Side-chain swaps in a minibinder against a Rhodosorus marinus cyclin

The binder covered a largely helical surface of a cyclin from Rhodosorus marinus, where exposed hydrophobic side chains lay beside polar and charged ones. All structures and binding outcomes described here came from computation rather than measurement.

Target sequence: MDLSISFEDEEYLPLTDTELIDAVCETLEWECNKCGGVGPGSIPQEFSLRAKGSISIAAYVARLYEFLDCSDSVFVTALIYLRRIQRLNGDNRLTHLNVQKLFATATLLALKFLDDEHYGNDYMAQIFGMASLEEINRLEVSMLSLLGFRMSVSSEEFFREKALMMNDMVSSPTVFSMTVNQSLAVRV

Starting binder, 68 residues: MRRLTIEDVEDVDPGDDGVTITFDDGDQFIAHMLELIREAAGDPEAEAEVIEQAREALEAFLDLLEAQ

Backbone model:
Amino acid sequence: MDLSISFEDEEYLPLTDTELIDAVCETLEWECNKCGGVGPGSIPQEFSLRAKGSISIAAYVARLYEFLDCSDSVFVTALIYLRRIQRLNGDNRLTHLNVQKLFATATLLALKFLDDEHYGNDYMAQIFGMASLEEINRLEVSMLSLLGFRMSVSSEEFFREKALMMNDMVSSPTVFSMTVNQSLAVRV
Amino acid sequence: MRRLTIEDVEDVDPGDDGVTITFDDGDQFIAHMLELIREAAGDPEAEAEVIEQAREALEAFLDLLEAQ
């Protein structure tokens, strides 16, 4: 029985709140872990904490989701910005020291770009747990420079990132291996 | 299309021996740049033009800060 009309594929199925938070957290954790201790590359040190923060990535993402009341497109776009930054020199990496400020700043820019109504930076600094308005302003400028002001995300890029997020949630060395054995191209 | 110029930012505080731009002024500058880029989104040629203006304005802004 095929009563489900395939208007468009599963790209039209929004993630639930829990799925979104989990997908973002798994993506960020995977990115932080894949380099095996390699440093942040050319990503400015201003994004780095002096020591691993007291709050987990999962708790931080959940905090931002709760306080910003933003659509899932904001978080997907933020992850795309971080992917672009990591691809600039090929050696730029998310680390457990820089991921929270990088994700917060990327989320800020995505929110400001996608929504013409947003909080001011003094309020956002409080939500992000940043030390001051000066800090958030500096991080914002630094990230815009890294991104070259290329804020737009195409539909193709958006759905590609969303697919990667879903693979990070369910993909593991075991799952990837089983998919390859079935002669299905998953991702490499 | 409105151009983004350094003078829109610099008229906030022409401080010491040069141009001084505070982080509050920086927030207004960034918000304005993002607004122009968002308004141009959906037209790739217009967006590319605004992005080039924003990049040049940011470079000029940062050069002024370093000159102090």

On the target, Phe113, Val141, Leu144, Phe149 and Met151 formed the hydrophobic part of the site, bordered by Lys112, Asn121, Glu134, Asn137, Glu140 and Ser152. The binder met this surface with its second and third helices. Each trial applied one or more swaps to the baseline, meaning the best design up to that point.

1. The first trial combined D27S, I30W, A54M and L58I. The binder's Asp27 had formed a salt bridge with target Lys112 and a hydrogen bond with Asn121. Ile30 had lain against the target's Glu140, Val141 and Leu144, Ala54 against Phe149, and Leu58 against Val141, Ser145 and Phe149. Computed binding went down, and no reliable pose emerged. The missing charge or the added bulk could have been responsible, but the swaps could not be separated.

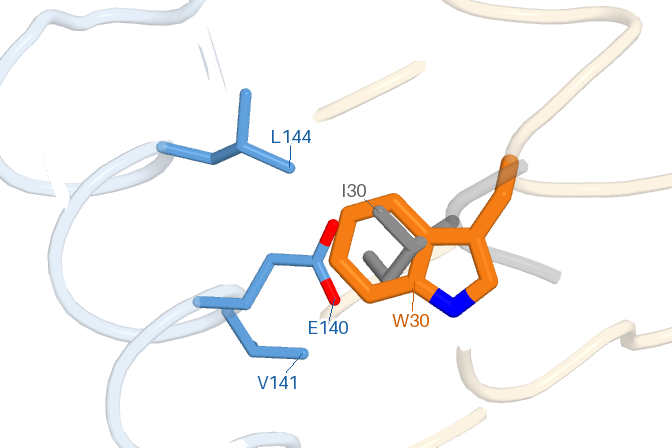
I30W beside target Glu140, Val141 and Leu144, with the old side chain gray, the new one orange and target residues blue. Throughout, dashed lines are the polar contacts of just the one model drawn; the text counts only contacts that most of the models share.

2. F23Y, I37Y and E47R came next. Binder Phe23 had touched target Glu134 and Asn137, Ile37 had rested on Phe113, Phe149 and Met151, and Glu47 had hydrogen-bonded to Ser152. The variant ranked lower. Its placement was uncertain, so crowding by tyrosine and the charge reversal at 47 both remained possible causes.

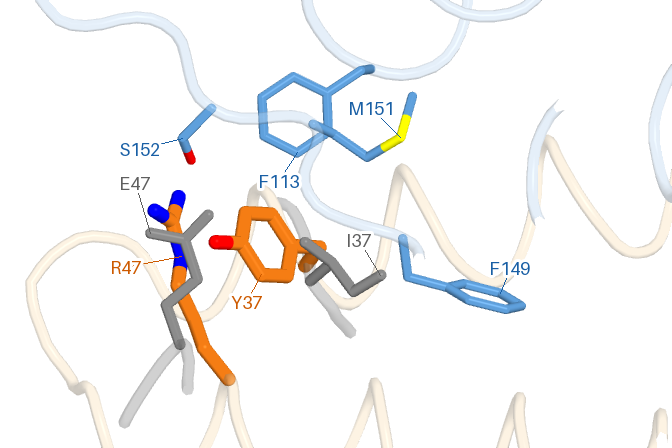
I37Y and E47R, laid onto the earlier pose, with target Phe113, Phe149, Met151 and Ser152.

3. E47D alone shortened the binder side chain that bonded to target Ser152, while keeping its charge. Computed binding fell, and the binder had no dependable placement. Negative charge was evidently insufficient, perhaps because aspartate could not reach as far as glutamate.

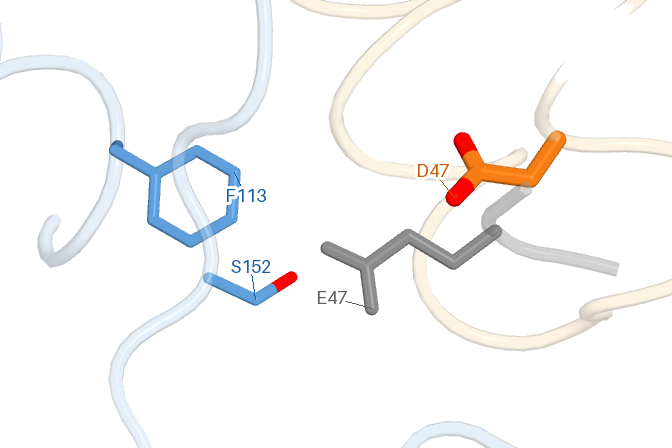
E47D with target Phe113 and Ser152.

4. R55E reversed the charge of a third-helix residue lying against target Phe149. The ranking stayed about level. Glu55 still touched that ring, although binder Met33 lost contact with it and Ile37 lost contact with target Met151. The packing at 55 probably relied on the aliphatic stem that arginine and glutamate share. The swap was not retained.

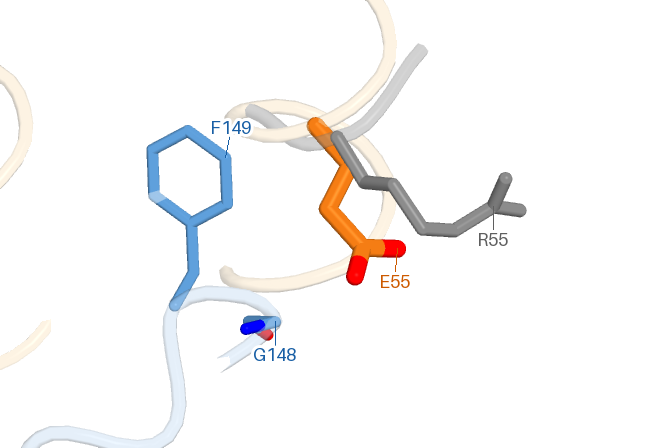
R55E with target Gly148 and Phe149.

5. D24S, E47M and L62N were tested together. Binder Asp24 had only grazed target Leu133 and Asn137, Glu47 had bonded to Ser152, and Leu62 had covered Val141. This design ranked lower and lacked a trustworthy pose. Methionine makes a poor hydrogen-bond partner and asparagine a poor cover for valine, but neither could be singled out.

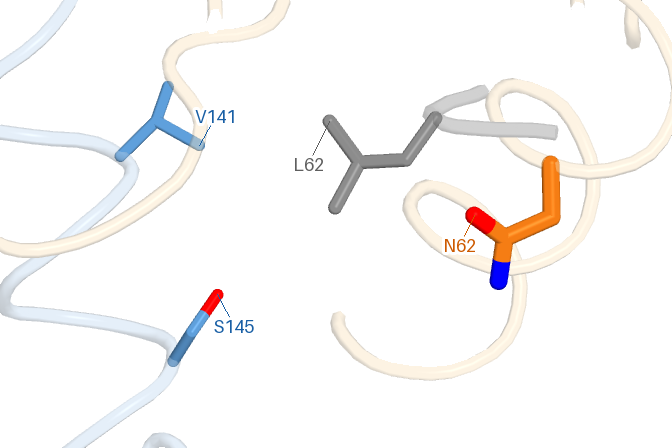
L62N, laid onto the earlier pose, with target Val141 and Ser145.

6. F23D put a small acid in place of the binder's ring that had touched target Glu134 and Asn137, the latter also through a backbone hydrogen bond. Computed binding was essentially unchanged. The binder adopted a different pose in which Asp23 had no stable target contact, suggesting that the ring was dispensable. The baseline stayed as it was.

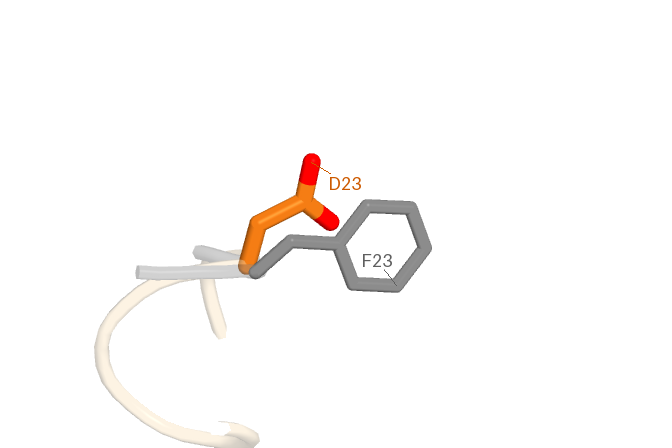
F23D, with the old binder laid onto the new pose and no target residue near enough to draw.

7. L58R replaced the binder leucine resting on target Val141, Ser145 and Phe149. The variant ranked about the same and was set aside. Arg58 kept those neighbors and added a hydrogen bond to Ser145. Its long stem presumably stood in for leucine, while the new bond brought no evident gain.

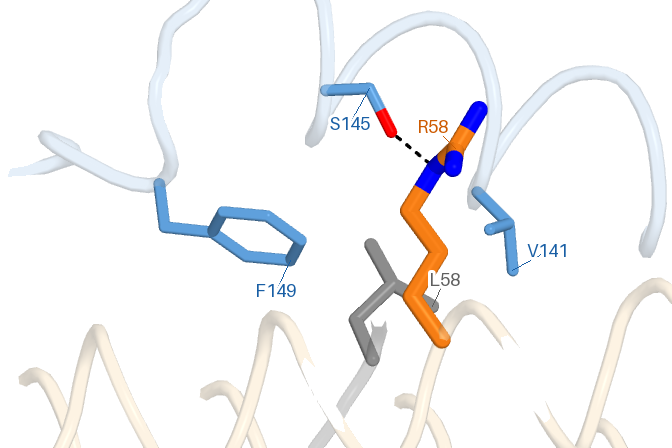
L58R with target Val141, Ser145 and Phe149.

8. E47L exchanged the binder's hydrogen-bond partner for target Ser152 for a hydrophobic side chain. Computed binding went down, again without a settled pose. Taken with E47D, this suggested that the position needed both the length and the polar tip of glutamate.

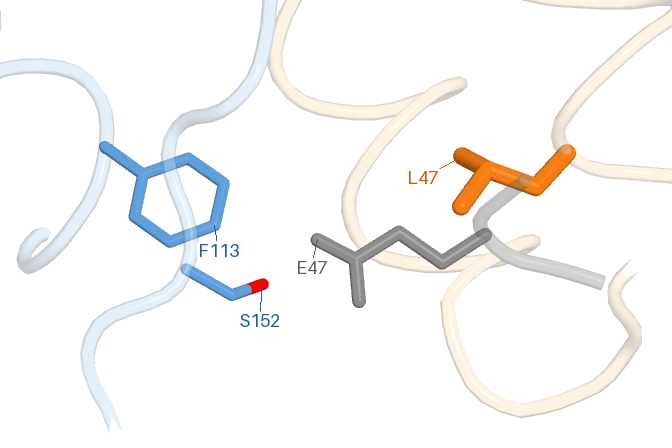
E47L with target Phe113 and Ser152.

9. A31T enlarged a second-helix residue that had made no steady contact with the target. Computed binding went up, and this design became the baseline. Thr31 packed against His118 in a target loop, so the larger side chain probably bridged a gap that alanine had left open.

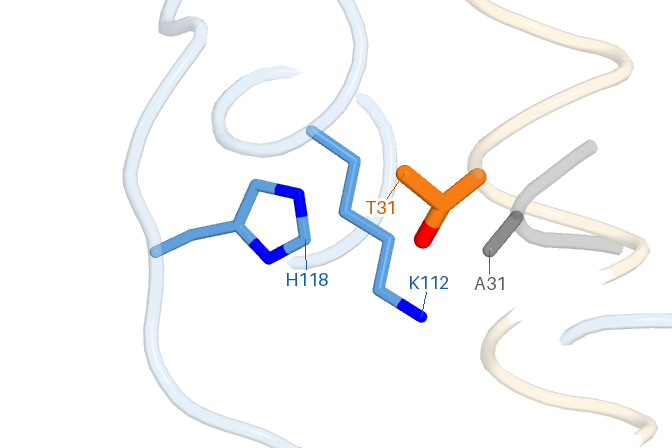
A31T with target Lys112 and His118.

10. L58I, now on its own, altered the binder residue that touched target Val141 and Phe149 in the new baseline. It ranked lower. Ile58 kept the same partners, and binder Ile30 gained a contact with Val141, so the contacts did not explain the decline. Since arginine had been tolerated, isoleucine's branching near the backbone may have suited this helical position poorly.

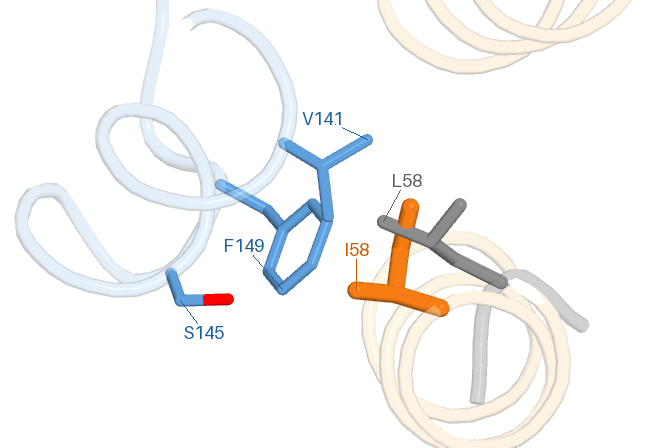
L58I with target Val141, Ser145 and Phe149.

11. This trial joined G18S, F23D, G26L and R55E. In the baseline, binder Gly18, Phe23 and Gly26 had no steady target contact, while Arg55 lay on target Phe149. Computed binding rose sharply, and all four swaps were carried forward. Leu26 packed on target Asn137, while Asp23 touched Leu133 and Glu134 and made a backbone hydrogen bond with Asn137. Ser18 remained off the interface and Glu55 stayed on Phe149. Elsewhere, binder Asp27 gained a hydrogen bond to target Asn121, and Ile30 lost contact with Leu144. F23D and R55E had each been neutral on the starting design, which made G26L a plausible contributor, as leucine adds packing surface and favors a helix more than glycine does. No variant isolated it, however.

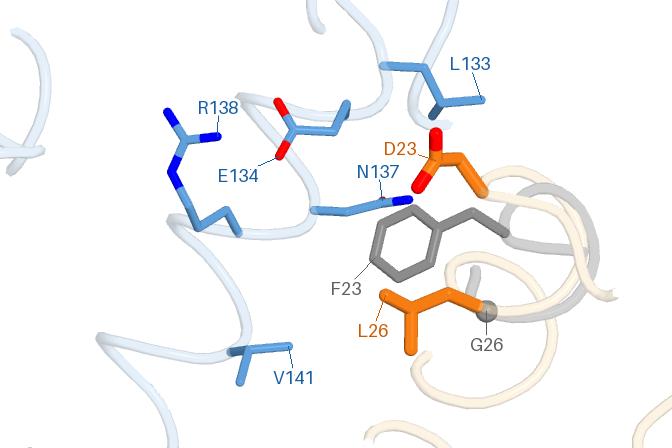
F23D and G26L with target Leu133, Glu134, Asn137, Arg138 and Val141.

12. I37K introduced a charge where the binder's isoleucine met target Phe113 and Phe149. The design ranked far lower. Lys37 still touched both rings and even hydrogen-bonded to the backbone of Phe149. That bond probably could not repay the cost of drawing a charged group out of water into an aromatic patch.

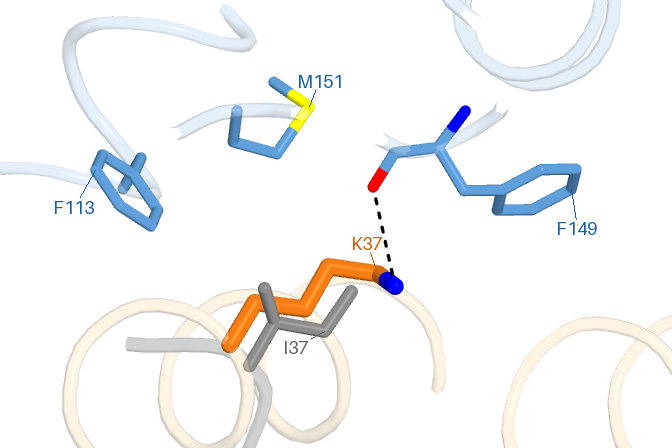
I37K with target Phe113, Phe149 and Met151.

13. V12A, H32G and A54S were made together. Binder Val12 and His32 had no lasting target contact, and Ala54 only brushed target Phe149. Computed binding held roughly steady, and the baseline was kept. Ala12 and Gly32 stayed clear of the target and Ser54 brushed the same ring, consistent with how little the interface had changed.

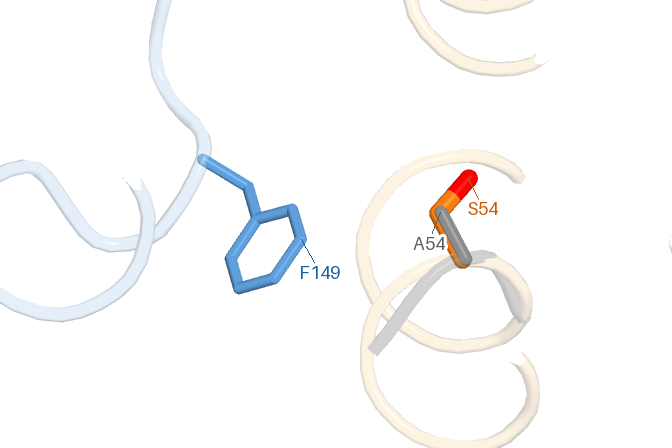
A54S with target Phe149.

14. D8E lengthened an acidic side chain in the binder's first helix that had no steady contact with the target. Computed binding dropped steeply. Glu8 made no steady contact either, yet the pose changed. The contacts offered no explanation, although an effect on the binder's own fold was conceivable.

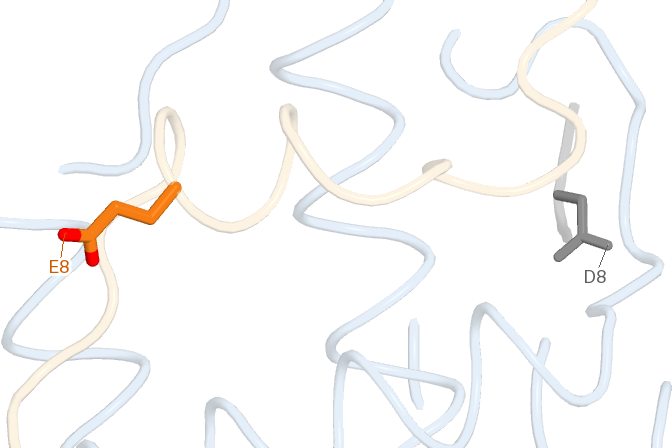
D8E, with the old binder laid onto the new pose and no target residue near enough to draw.

15. E10L, L36R and Q53R changed one residue in each binder helix, none in steady contact with the target. The variant ranked higher and became the baseline. The new side chains also stayed off the interface, but binder Ala54 now packed on target Phe149. The benefit was presumably indirect, perhaps through how the helices sat together, and could not be assigned to one swap.

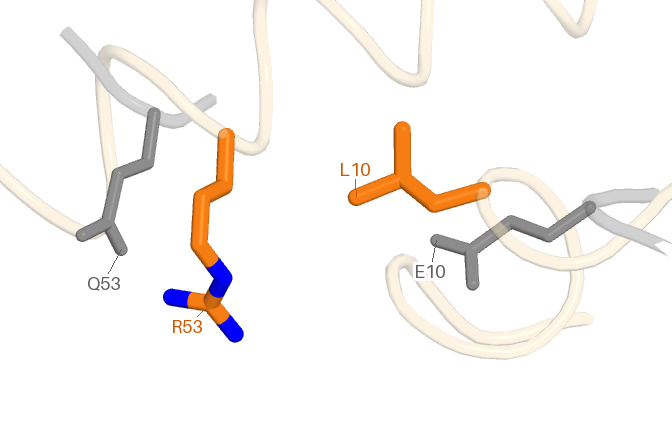
E10L and Q53R, with the old binder laid onto the new pose and no target residue near enough to draw.

16. D23F, L34A and A41K were combined. Binder Asp23 had touched target Leu133 and the like-charged Glu134, with a backbone hydrogen bond to Asn137. Leu34 had packed on Lys112 and Met151, and Ala41 had grazed Ser152. Computed binding went down. Phe23 and Ala34 kept their packing partners, while Lys41 lay on Ser152 and bonded to the backbone of target Val153. Binder Ile30 regained Leu144, but the Asn137 bond at 23 was gone, Asp27 lost a hydrogen bond to Asn121, and Ile37 left Phe149. These losses, or thinner packing at 34, may have outweighed the gains.

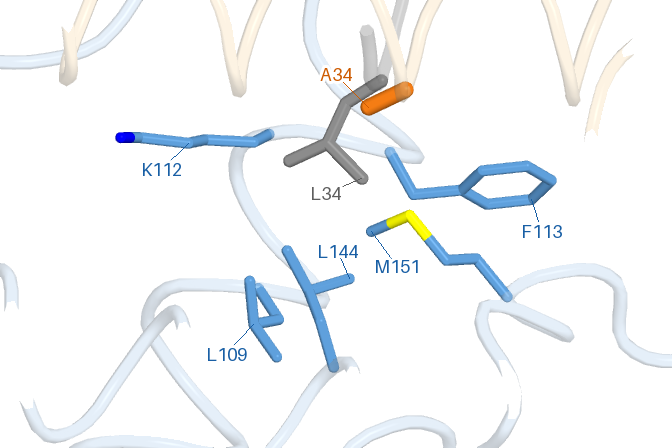
L34A with target Leu109, Lys112, Phe113, Leu144 and Met151.

The best design came from trial 15 and carried E10L, G18S, F23D, G26L, A31T, L36R, Q53R and R55E. It ranked far higher than the starting binder, and its interface was predicted with confidence.

Final binder: MRRLTIEDVLDVDPGDDSVTITDDDLDQFITHMLERIREAAGDPEAEAEVIERAEEALEAFLDLLEAQ

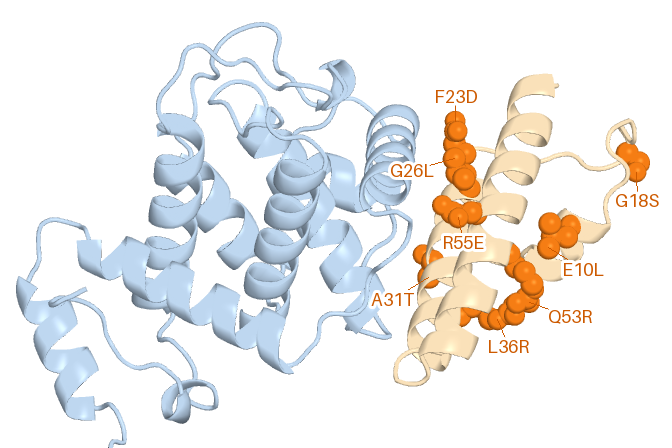
The final complex, with the target pale blue, the binder pale orange and side chains that differ from the start as orange spheres.

Against this target, the predictions favored a hydrophobic center with well-placed polar groups around it. Binder Met33, Leu34, Ile37, Ile51, Ala54, Leu58 and Leu62 covered the patch formed by target Phe113, Val141, Phe149 and Met151. Position 37 preferred isoleucine to a charged side chain, and 58 accepted leucine or arginine, while 55 tolerated either charge. At the rim, the predictions favored glutamate at 47 for target Ser152 and threonine at 31 for His118. Leu26 and Asp23 beside target Asn137 were favored as part of a group of swaps. Binder Asp27 paired with target Lys112 and Asn121, and Arg38 with Asp116 and the Phe113 backbone, although neither was tested alone. The changes to avoid were lysine at 37, isoleucine at 58, a shorter or nonpolar residue at 47, and glutamate at 8, which lowered computed binding despite lying outside the interface.